Target, a bacterial DUF6958 family protein: MKHETVKVQCSTPTPGKKPTRILKWKYESISAAIIKILSARANSGVRFSELSGLVENLIGDEVMKELGSASWYTTTVKLDLEAKGIVQRVPGSSPQVIKLSDKASRGPQRAI

Starting minibinder, 69 residues: SRAERERVDRVHRIAVAILEERGLIPVTPGLKRQLYFDPTSTYEDLKDLTDREWAEEEADVLIELYLNQ

A model of the two together, with the target as the first chain:
């Protein structure tokens, strides 16, 4: 409908596998939702198993019907955000808890 | 549709076989069916992949959701 066909690459933890490619609008919607959710939780983080449900609630049912699988896209984008250093696992957490990395919330800043 | 469901089921079985070949098992039958194959599915992004390529994508997600707790 109004969605673009441009795709972006997501990093994968599997050695030798081609990068996963998904529609850019899906990547942007999911990554923005993840970042907003984790920003609200600061250093306490979110249990990873709960993340896709929170993303689905934030994005809403209408958009989710066009997007597809909340679990698959949330997991795929989360792996990319970890590879980019934007998201990290809380050390020692089991089940996995994830949070924003401190520096990733602002990106690199120029030196003084 | 019925054809889409049949492909989704086939791809899921291949993903499980990939996990088994990699020695990451056992993966329970309930987990194999529930976590990845939503009926509203990822078809637009994955439909042009081969079944094996699609199954490799599913396997990565299953590893993260189930095995990397």
């Amino acid at each position: 409908m109004k969605h673009e066909t441009v795709k972006v690459q997501c990093s994968t933890p599997t050695p030798g596998k081609k990068p996963t490619r998904i529609l850019k609008w899906k990547y942007e919607s999911i990554s923005a939702a993840i970042i907003k959710i984790l920003s609200a939780r600061a250093n306490s983080g979110v249990r990873f198993s709960e993340l896709s449900g929170l993303v689905e609630n934030l994005i809403g049912d209408e958009v989710m019907k066009e997007l597809g699988s909340a679990s698959w896209y949330t997991t795929t984008v989360k792996l990319d955000l970890e590879a980019k250093g934007i998201v990290q696992r809380v050390p020692g957490s089991s089940p996995q808890v994830i949070k924003l990395s401190d520096k990733a919330s602002r990106g690199p800043q120029r030196a003084i | 549709s019925r054809a889409e469901r049949e492909r989704v089921d086939r791809v899921h079985r291949i993903a499980v076989a990939i996990l088994e070949e990699r020695g990451l098992i056992p993966v329970t039958p309930g987990l194999k069916r529930q976590l990845y194959f939503d009926p509203t599915s990822t078809y637009e992004d994955l439909k042009d992949l081969t079944d094996r390529e699609w199954a490799e994508e599913e396997a990565d997600v299953l590893i993260e959701l189930y095995l990397n707790q």

The binder's second and third helices lay against a largely helical face of the target. Target residues Trp72, Tyr73, Thr75, Leu79 and Phe48 offered packing surface, bordered by Lys17, Lys26, Lys78, Glu82 and Gln96. All structures and binding outcomes here were computed, with no measured affinities behind them. Each mutant of the binder was compared with the template, the best design up to that point, which began as the starting sequence.

## Mutant 1: E57Q+V61Y

Binder Glu57 formed a salt bridge with target Lys17 and a hydrogen bond with Thr20, while Val61 packed against target Trp72 and Thr75. Replacing both was predicted to be tolerated, and the template stayed. Gln57 hydrogen-bonded to both former partners, and Tyr61 kept the packing and added a hydrogen bond to target Ser71. The charge at 57 appeared dispensable.

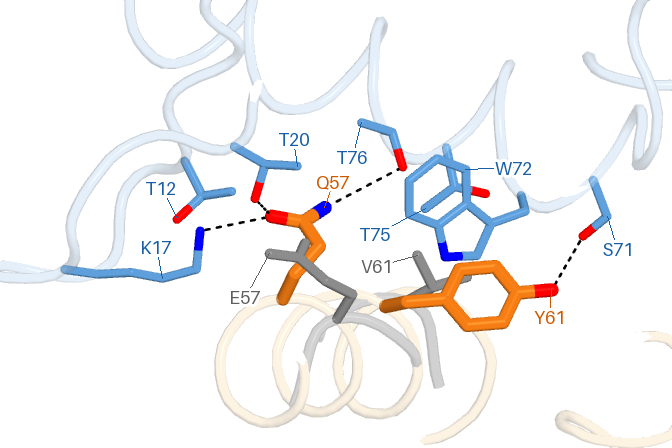
E57Q+V61Y near target Lys17, Thr20, Ser71 and Trp72, with old side chains gray, new ones orange and target residues blue. Each close-up shows one of several predicted models, with close polar atoms joined by dashes; the text follows the consensus of the predictions, so the two can differ.

## Mutant 2: T40S+S41Y

Binder Thr40 had no steady target contact, and Ser41 only grazed the target's Gly68 and Ser69. The mutant scored level with the template and was set aside. Tyr41 reached target Trp72 and Ser40 brushed Gly68, but this extra contact brought no evident benefit.

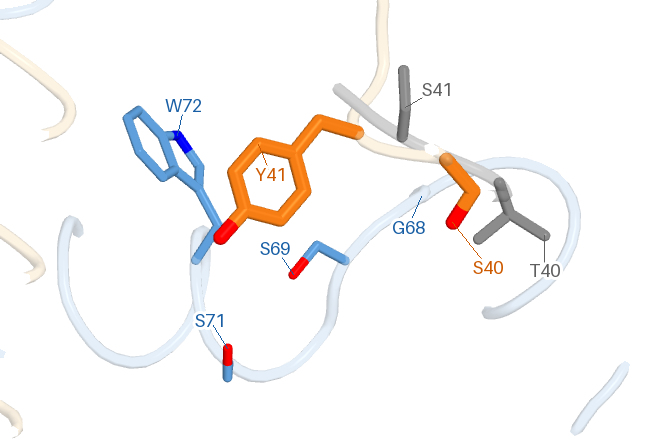
T40S+S41Y beside target Gly68, Ser69 and Trp72.

## Mutant 3: L35F+Y36F

Binder Leu35 skimmed target Ser71, and Tyr36 rested on Trp72. With phenylalanine at both positions, the modelled interaction was essentially unchanged, so the template was retained. Neither new ring held a steady target contact, suggesting that the packing of Tyr36 had contributed little.

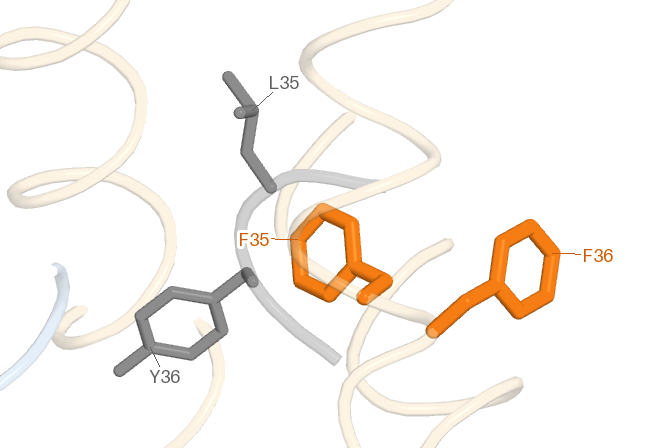
L35F+Y36F, with the old binder laid onto the new pose and no target residue close enough to draw.

## Mutant 4: L46Q+E64D

Binder Leu46 packed on target Trp72. Glu64 lay against target Phe48, Thr75 and Leu79, paired with Lys78 and hydrogen-bonded to Gln96, close to the like charge of Glu82. The mutations were predicted to be severely damaging and were rejected. No reliable pose emerged. Glutamine may have suited the tryptophan ring poorly, or the shorter aspartate may have fallen short of its partners; the two effects could not be separated.

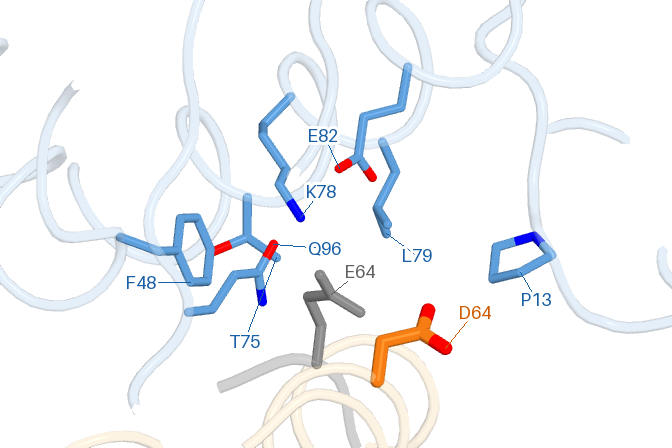
E64D laid onto the earlier pose, near target Phe48, Lys78, Leu79 and Gln96.

## Mutant 5: T42E+L65V

Binder Thr42 contacted target Trp72 and Tyr73, and Leu65 contacted Phe48. This pair was computed to be neutral and was not carried forward. Glu42 still packed on both rings, probably through its methylene groups, while the shorter Val65 exchanged target Phe48 for Thr75.

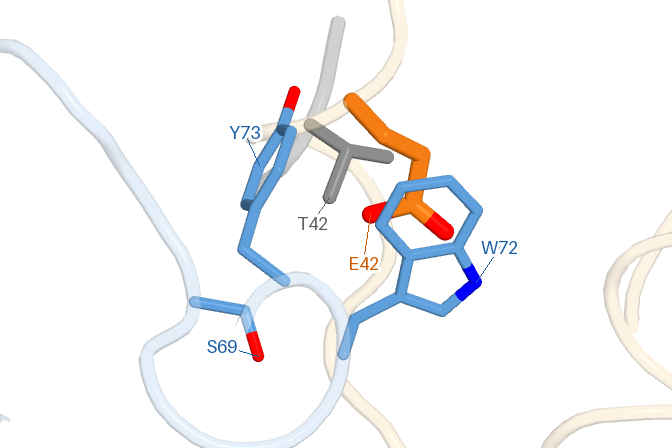
T42E beside target Ser69, Trp72 and Tyr73.

## Mutant 6: Y36R+E57Y

Binder Tyr36, on target Trp72, was changed together with Glu57, the partner of target Lys17 and Thr20. The result scored about the same as the template, which remained in place. Arg36 made no lasting target contact. Tyr57 gave up the salt bridge and hydrogen bond but packed against target Thr12, Thr20 and Thr76, perhaps in compensation.

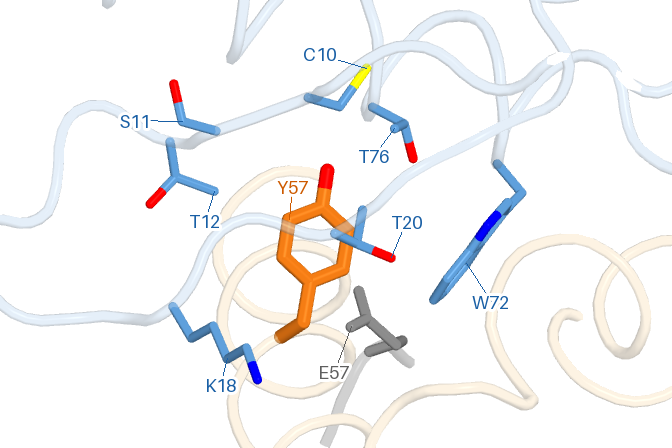
E57Y among target Thr12, Thr20, Trp72 and Thr76.

## Mutant 7: Y36S+E57S

The same binder positions became serines, removing the ring on target Trp72 and the carboxylate at Lys17. These mutations were predicted to be tolerated, though without a gain to justify keeping them. Ser36 had no steady target contact, Ser57 preserved the hydrogen bond to target Thr20, and binder Glu53 found a salt bridge with target Lys18. Neither original side chain seemed essential.

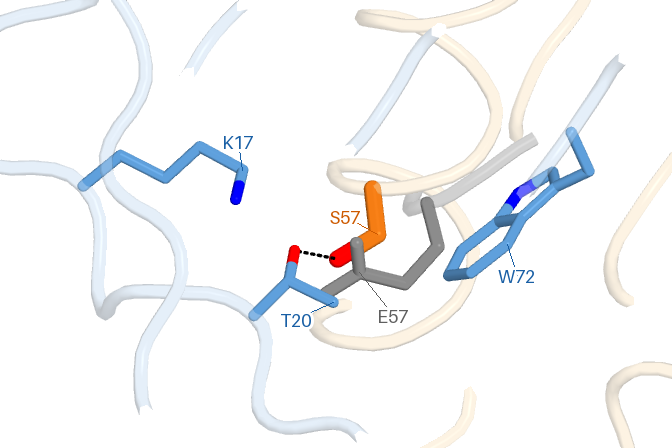
E57S near target Lys17, Thr20 and Trp72.

## Mutant 8: L24K+Y36F

Binder Leu24 sat in a loop without steady target contact, whereas Tyr36 touched target Trp72. The modelled interaction got weaker, and the mutant was discarded. Its pose was uncertain. Because Y36F had been tolerated in mutant 3, L24K was the likelier cause, possibly by disturbing the binder's own fold.

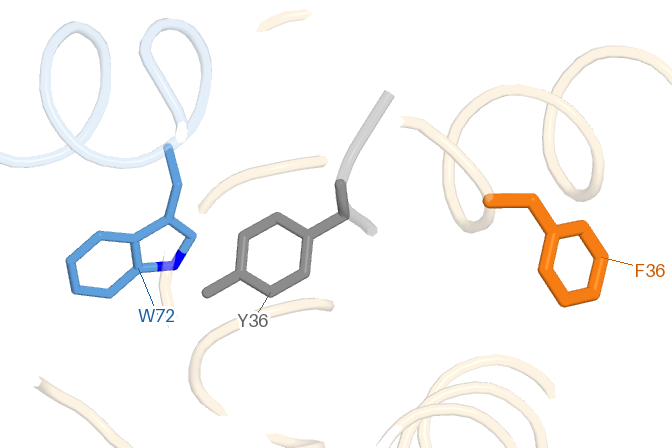
Y36F laid onto the earlier pose, beside target Trp72.

## Mutant 9: E20R+E64Y

Binder Glu20, in the first helix, had no regular contact with the target. Glu64 packed on target Phe48, Thr75 and Leu79 and bonded to Lys78 and Gln96, with Glu82 nearby. The modelled interaction got stronger, and this mutant became the template. Tyr64 kept all three packing partners and hydrogen-bonded to target Lys78 and Gln96, while Arg20 remained out of contact. A neutral ring plausibly suited this partly hydrophobic patch and relieved repulsion from target Glu82, although E64Y was not tested alone. Elsewhere, binder Ser41 gained a backbone hydrogen bond with target Ser69.

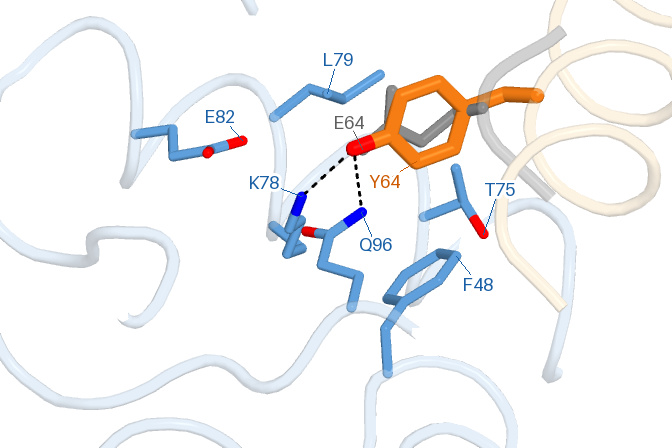
E64Y among target Phe48, Lys78, Leu79, Glu82 and Gln96.

## Mutant 10: H12F+Y64E

A mutation of binder His12, which lacked steady target contact, accompanied reversion of Tyr64, the ring on target Phe48, Thr75 and Leu79. The combination was computed to be unfavorable and was dropped. Phe12 made no contact either. Glu64 recovered its salt bridge to target Lys78 but also its proximity to Glu82. Since binder Arg20 was still present, the decline pointed toward the loss of tyrosine.

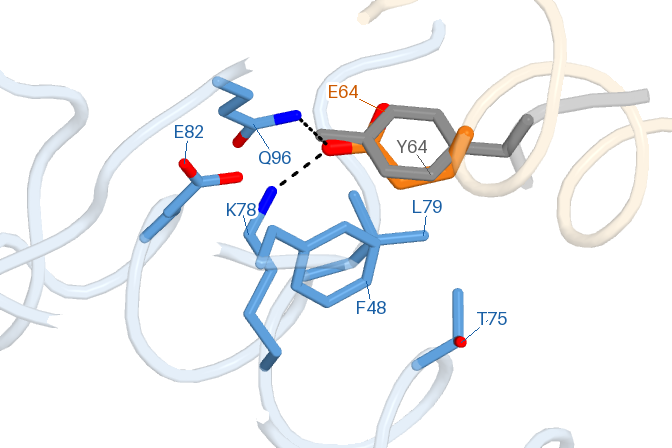
Y64E near target Phe48, Lys78 and Glu82.

## Mutant 11: R7M+Y64E

Binder Tyr64 was again removed from the target's Phe48 patch, this time along with Arg7, which had no steady target partner. The mutant scored below the template and was not kept. Met7 stayed off the interface, and Glu64 once more sat near target Glu82. Two similar declines with different accompanying mutations strengthened the inference that tyrosine suited position 64 better than glutamate.

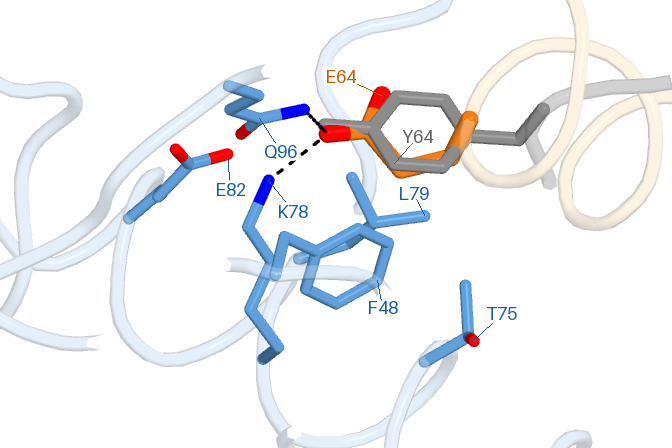
Y64E beside target Thr75, Leu79, Glu82 and Gln96.

## Mutant 12: S41A+D45M

Binder Ser41 lay against target Gly68 and Ser69. Asp45 formed a salt bridge with target Lys26, hydrogen-bonded to Tyr73, the Leu23 backbone and, through its own backbone, Lys7, and packed on Ile22. The modelled interaction became much weaker, so the template stood. The mutant could not be placed with confidence. Methionine cannot reproduce a carboxylate's polar network, making D45M the main suspect, though S41A may have contributed.

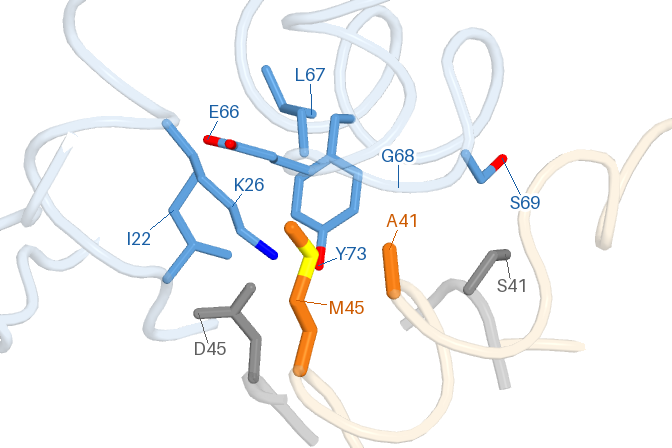
S41A+D45M laid onto the earlier pose, near target Ile22, Lys26, Ser69 and Tyr73.

## Mutant 13: E21R+N68D

Binder Glu21 made no steady target contact; Asn68 packed on target Phe48 and hydrogen-bonded to Gln96. This mutant scored far below the template and was rejected. Asp68 lost both interactions and only grazed Gln96, and contacts around binder Ser41 rearranged. A charged carboxylate probably suited the edge of Phe48 less well than a neutral amide, but an indirect effect of Arg21, still out of contact, could not be excluded.

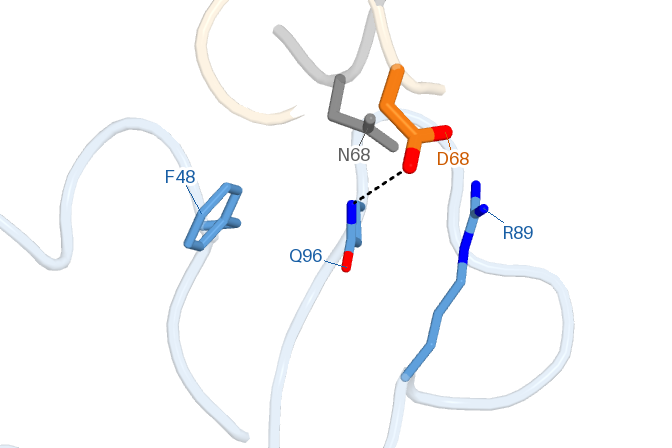
N68D near target Phe48, Arg89 and Gln96.

## Mutant 14: D60Y+V61P

Binder Asp60 formed a salt bridge with target Lys17, and Val61 packed on Trp72 and Thr75. The pair was predicted to be damaging and was not adopted. Tyr60 touched Lys17 without the charge pairing, and Pro61 kept valine's partners, but the pose shifted and binder Thr42 left target Trp72. Proline, lacking a backbone NH, may have distorted the third helix, and the lost salt bridge may also have mattered.

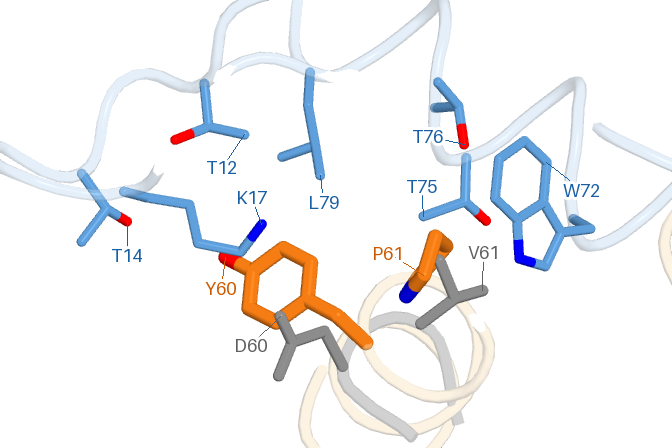
D60Y+V61P near target Lys17, Trp72 and Thr75.

## Mutant 15: V61T+Y64E

Binder Val61 and Tyr64 together covered the target surface from Trp72 through Thr75 to Phe48. Mutating both was computed to be highly unfavorable, leaving the template unchanged. No dependable pose was obtained. The decline exceeded those of the other Y64E mutants, suggesting an added cost from replacing a valine methyl with a hydroxyl against Trp72.

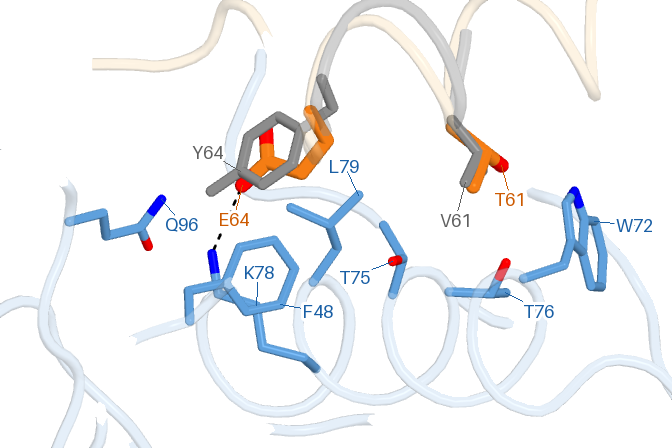
V61T+Y64E near target Phe48, Trp72, Thr75 and Leu79.

## Mutant 16: D45H+E57F

Binder Asp45 linked target Lys26, Tyr73 and the Leu23 backbone, while Glu57 engaged Lys17 and Thr20. The modelled interaction weakened sharply, and the mutant was abandoned. Its placement on the target was unresolved. Position 57 had accepted glutamine, serine and tyrosine in the starting design, so the loss of the Asp45 carboxylate was the more probable cause, in agreement with mutant 12.

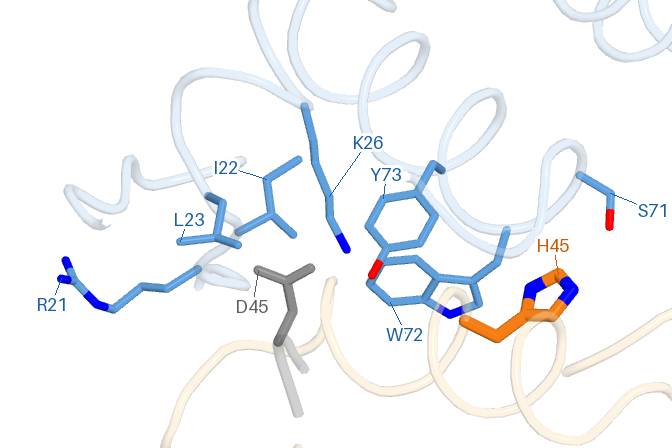
D45H laid onto the earlier pose, near target Leu23, Lys26 and Tyr73.

## Mutant 17: S41N+V61W

Binder Ser41 sat against target Gly68 and Ser69, and Val61 against Trp72 and Thr75. The mutant scored below the template, which was retained. Asn41 moved toward target Leu67 and hydrogen-bonded to the Lys65 backbone, and Trp61 added packing on Ser71, but binder Glu44 lost a salt bridge to target Lys26. Tyrosine had been tolerated earlier at each position, so bulk alone was a poor explanation, and the contacts did not settle the cause.

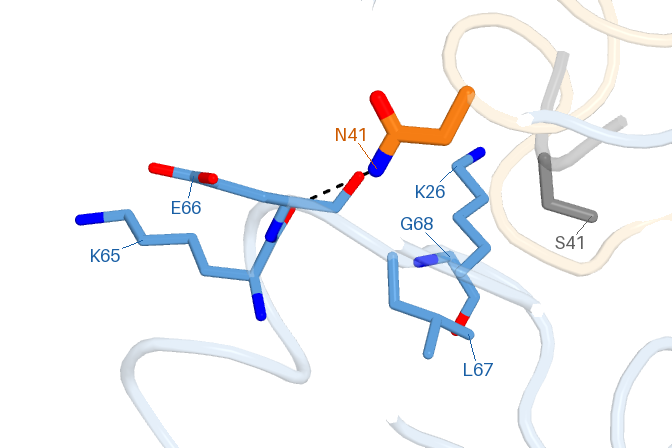
S41N, with the old binder laid onto the new pose, near target Lys26, Lys65, Leu67 and Gly68.

## Mutant 18: R13D+P39A

Neither binder Arg13, in the first helix, nor Pro39, in the second, had a steady target contact. The pair was predicted to be strongly advantageous and was carried forward as the new template. Asp13 and Ala39 also stayed out of contact, but nearby binder Phe37 now packed on target Gly68 and Ser69, and Asp38 hydrogen-bonded to Ser69. A few contacts of binder Ser41 and Glu44 were lost. Removing proline may have let the second helix settle against this target loop, and Asp13 may have suited the lysine-rich site electrostatically. Neither mutation was isolated, so both explanations remained tentative.

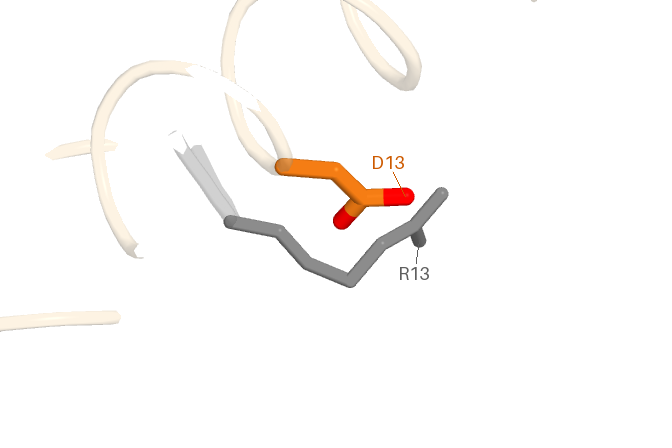
R13D, with no target residue close enough to draw.

## Mutant 19: E53R+V61P

Binder Glu53 lightly touched target Lys18, and Val61 packed on Trp72 and Thr75. These mutations were computed to be very unfavorable and were discarded. No credible pose was found. Proline at 61 had now accompanied two declines, consistent with helix disruption, although an arginine near target Lys18 could have added repulsion.

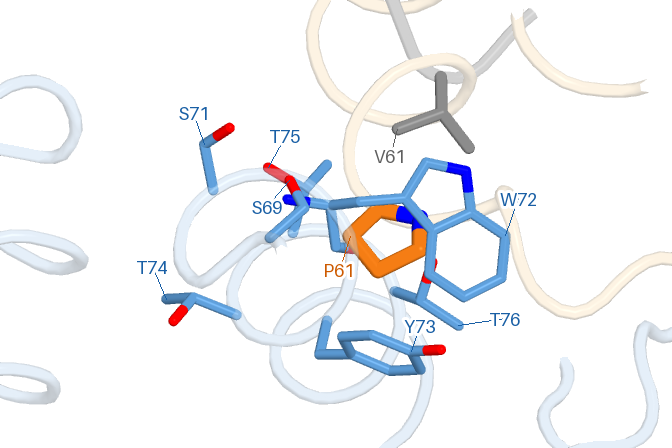
V61P laid onto the earlier pose, near target Trp72 and Thr75.

## The resulting design

The best design was mutant 18, which carried R13D+E20R+P39A+E64Y. It scored far above the starting binder, and its interface was predicted with confidence.

Final sequence: SRAERERVDRVHDIAVAILRERGLIPVTPGLKRQLYFDATSTYEDLKDLTDREWAEEEADVLIYLYLNQ

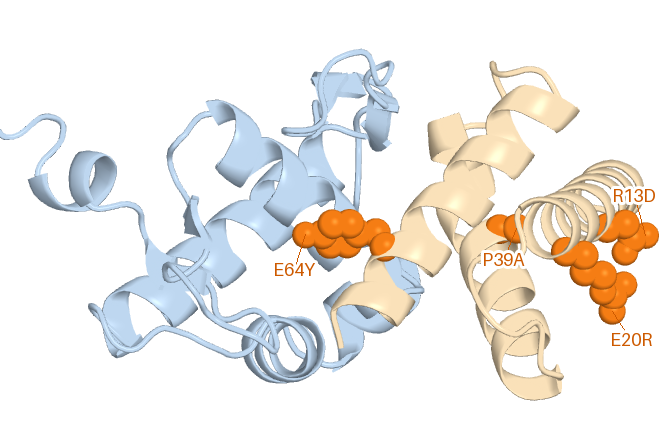
The final complex, with the target pale blue, the binder pale orange and side chains that differ from the start as orange spheres.

## What the predictions favored

The predictions favored a binder with two anchors joined by nonpolar packing. One was Asp45, a short carboxylate meeting target Lys26, Tyr73 and the Leu23 backbone. The other was Tyr64, a neutral ring on target Phe48, Thr75 and Leu79 that hydrogen-bonded to Lys78 and Gln96, supported by the amide of binder Asn68. Between them, binder Leu46 and Val61 covered target Trp72, with a helix-compatible, largely hydrophobic side chain apparently preferred at 61. Asp13 and Ala39 were favored as a pair, accompanied by closer contact with the target's Gly68 and Ser69. Binder positions 36 and 57 accepted varied side chains, and extra contacts alone did not ensure a predicted gain.

Changes to avoid, each inferred from paired mutations, were replacing Asp45, placing acids at 64 or 68, putting proline or threonine at 61, and possibly introducing polar residues at Leu24 or Leu46.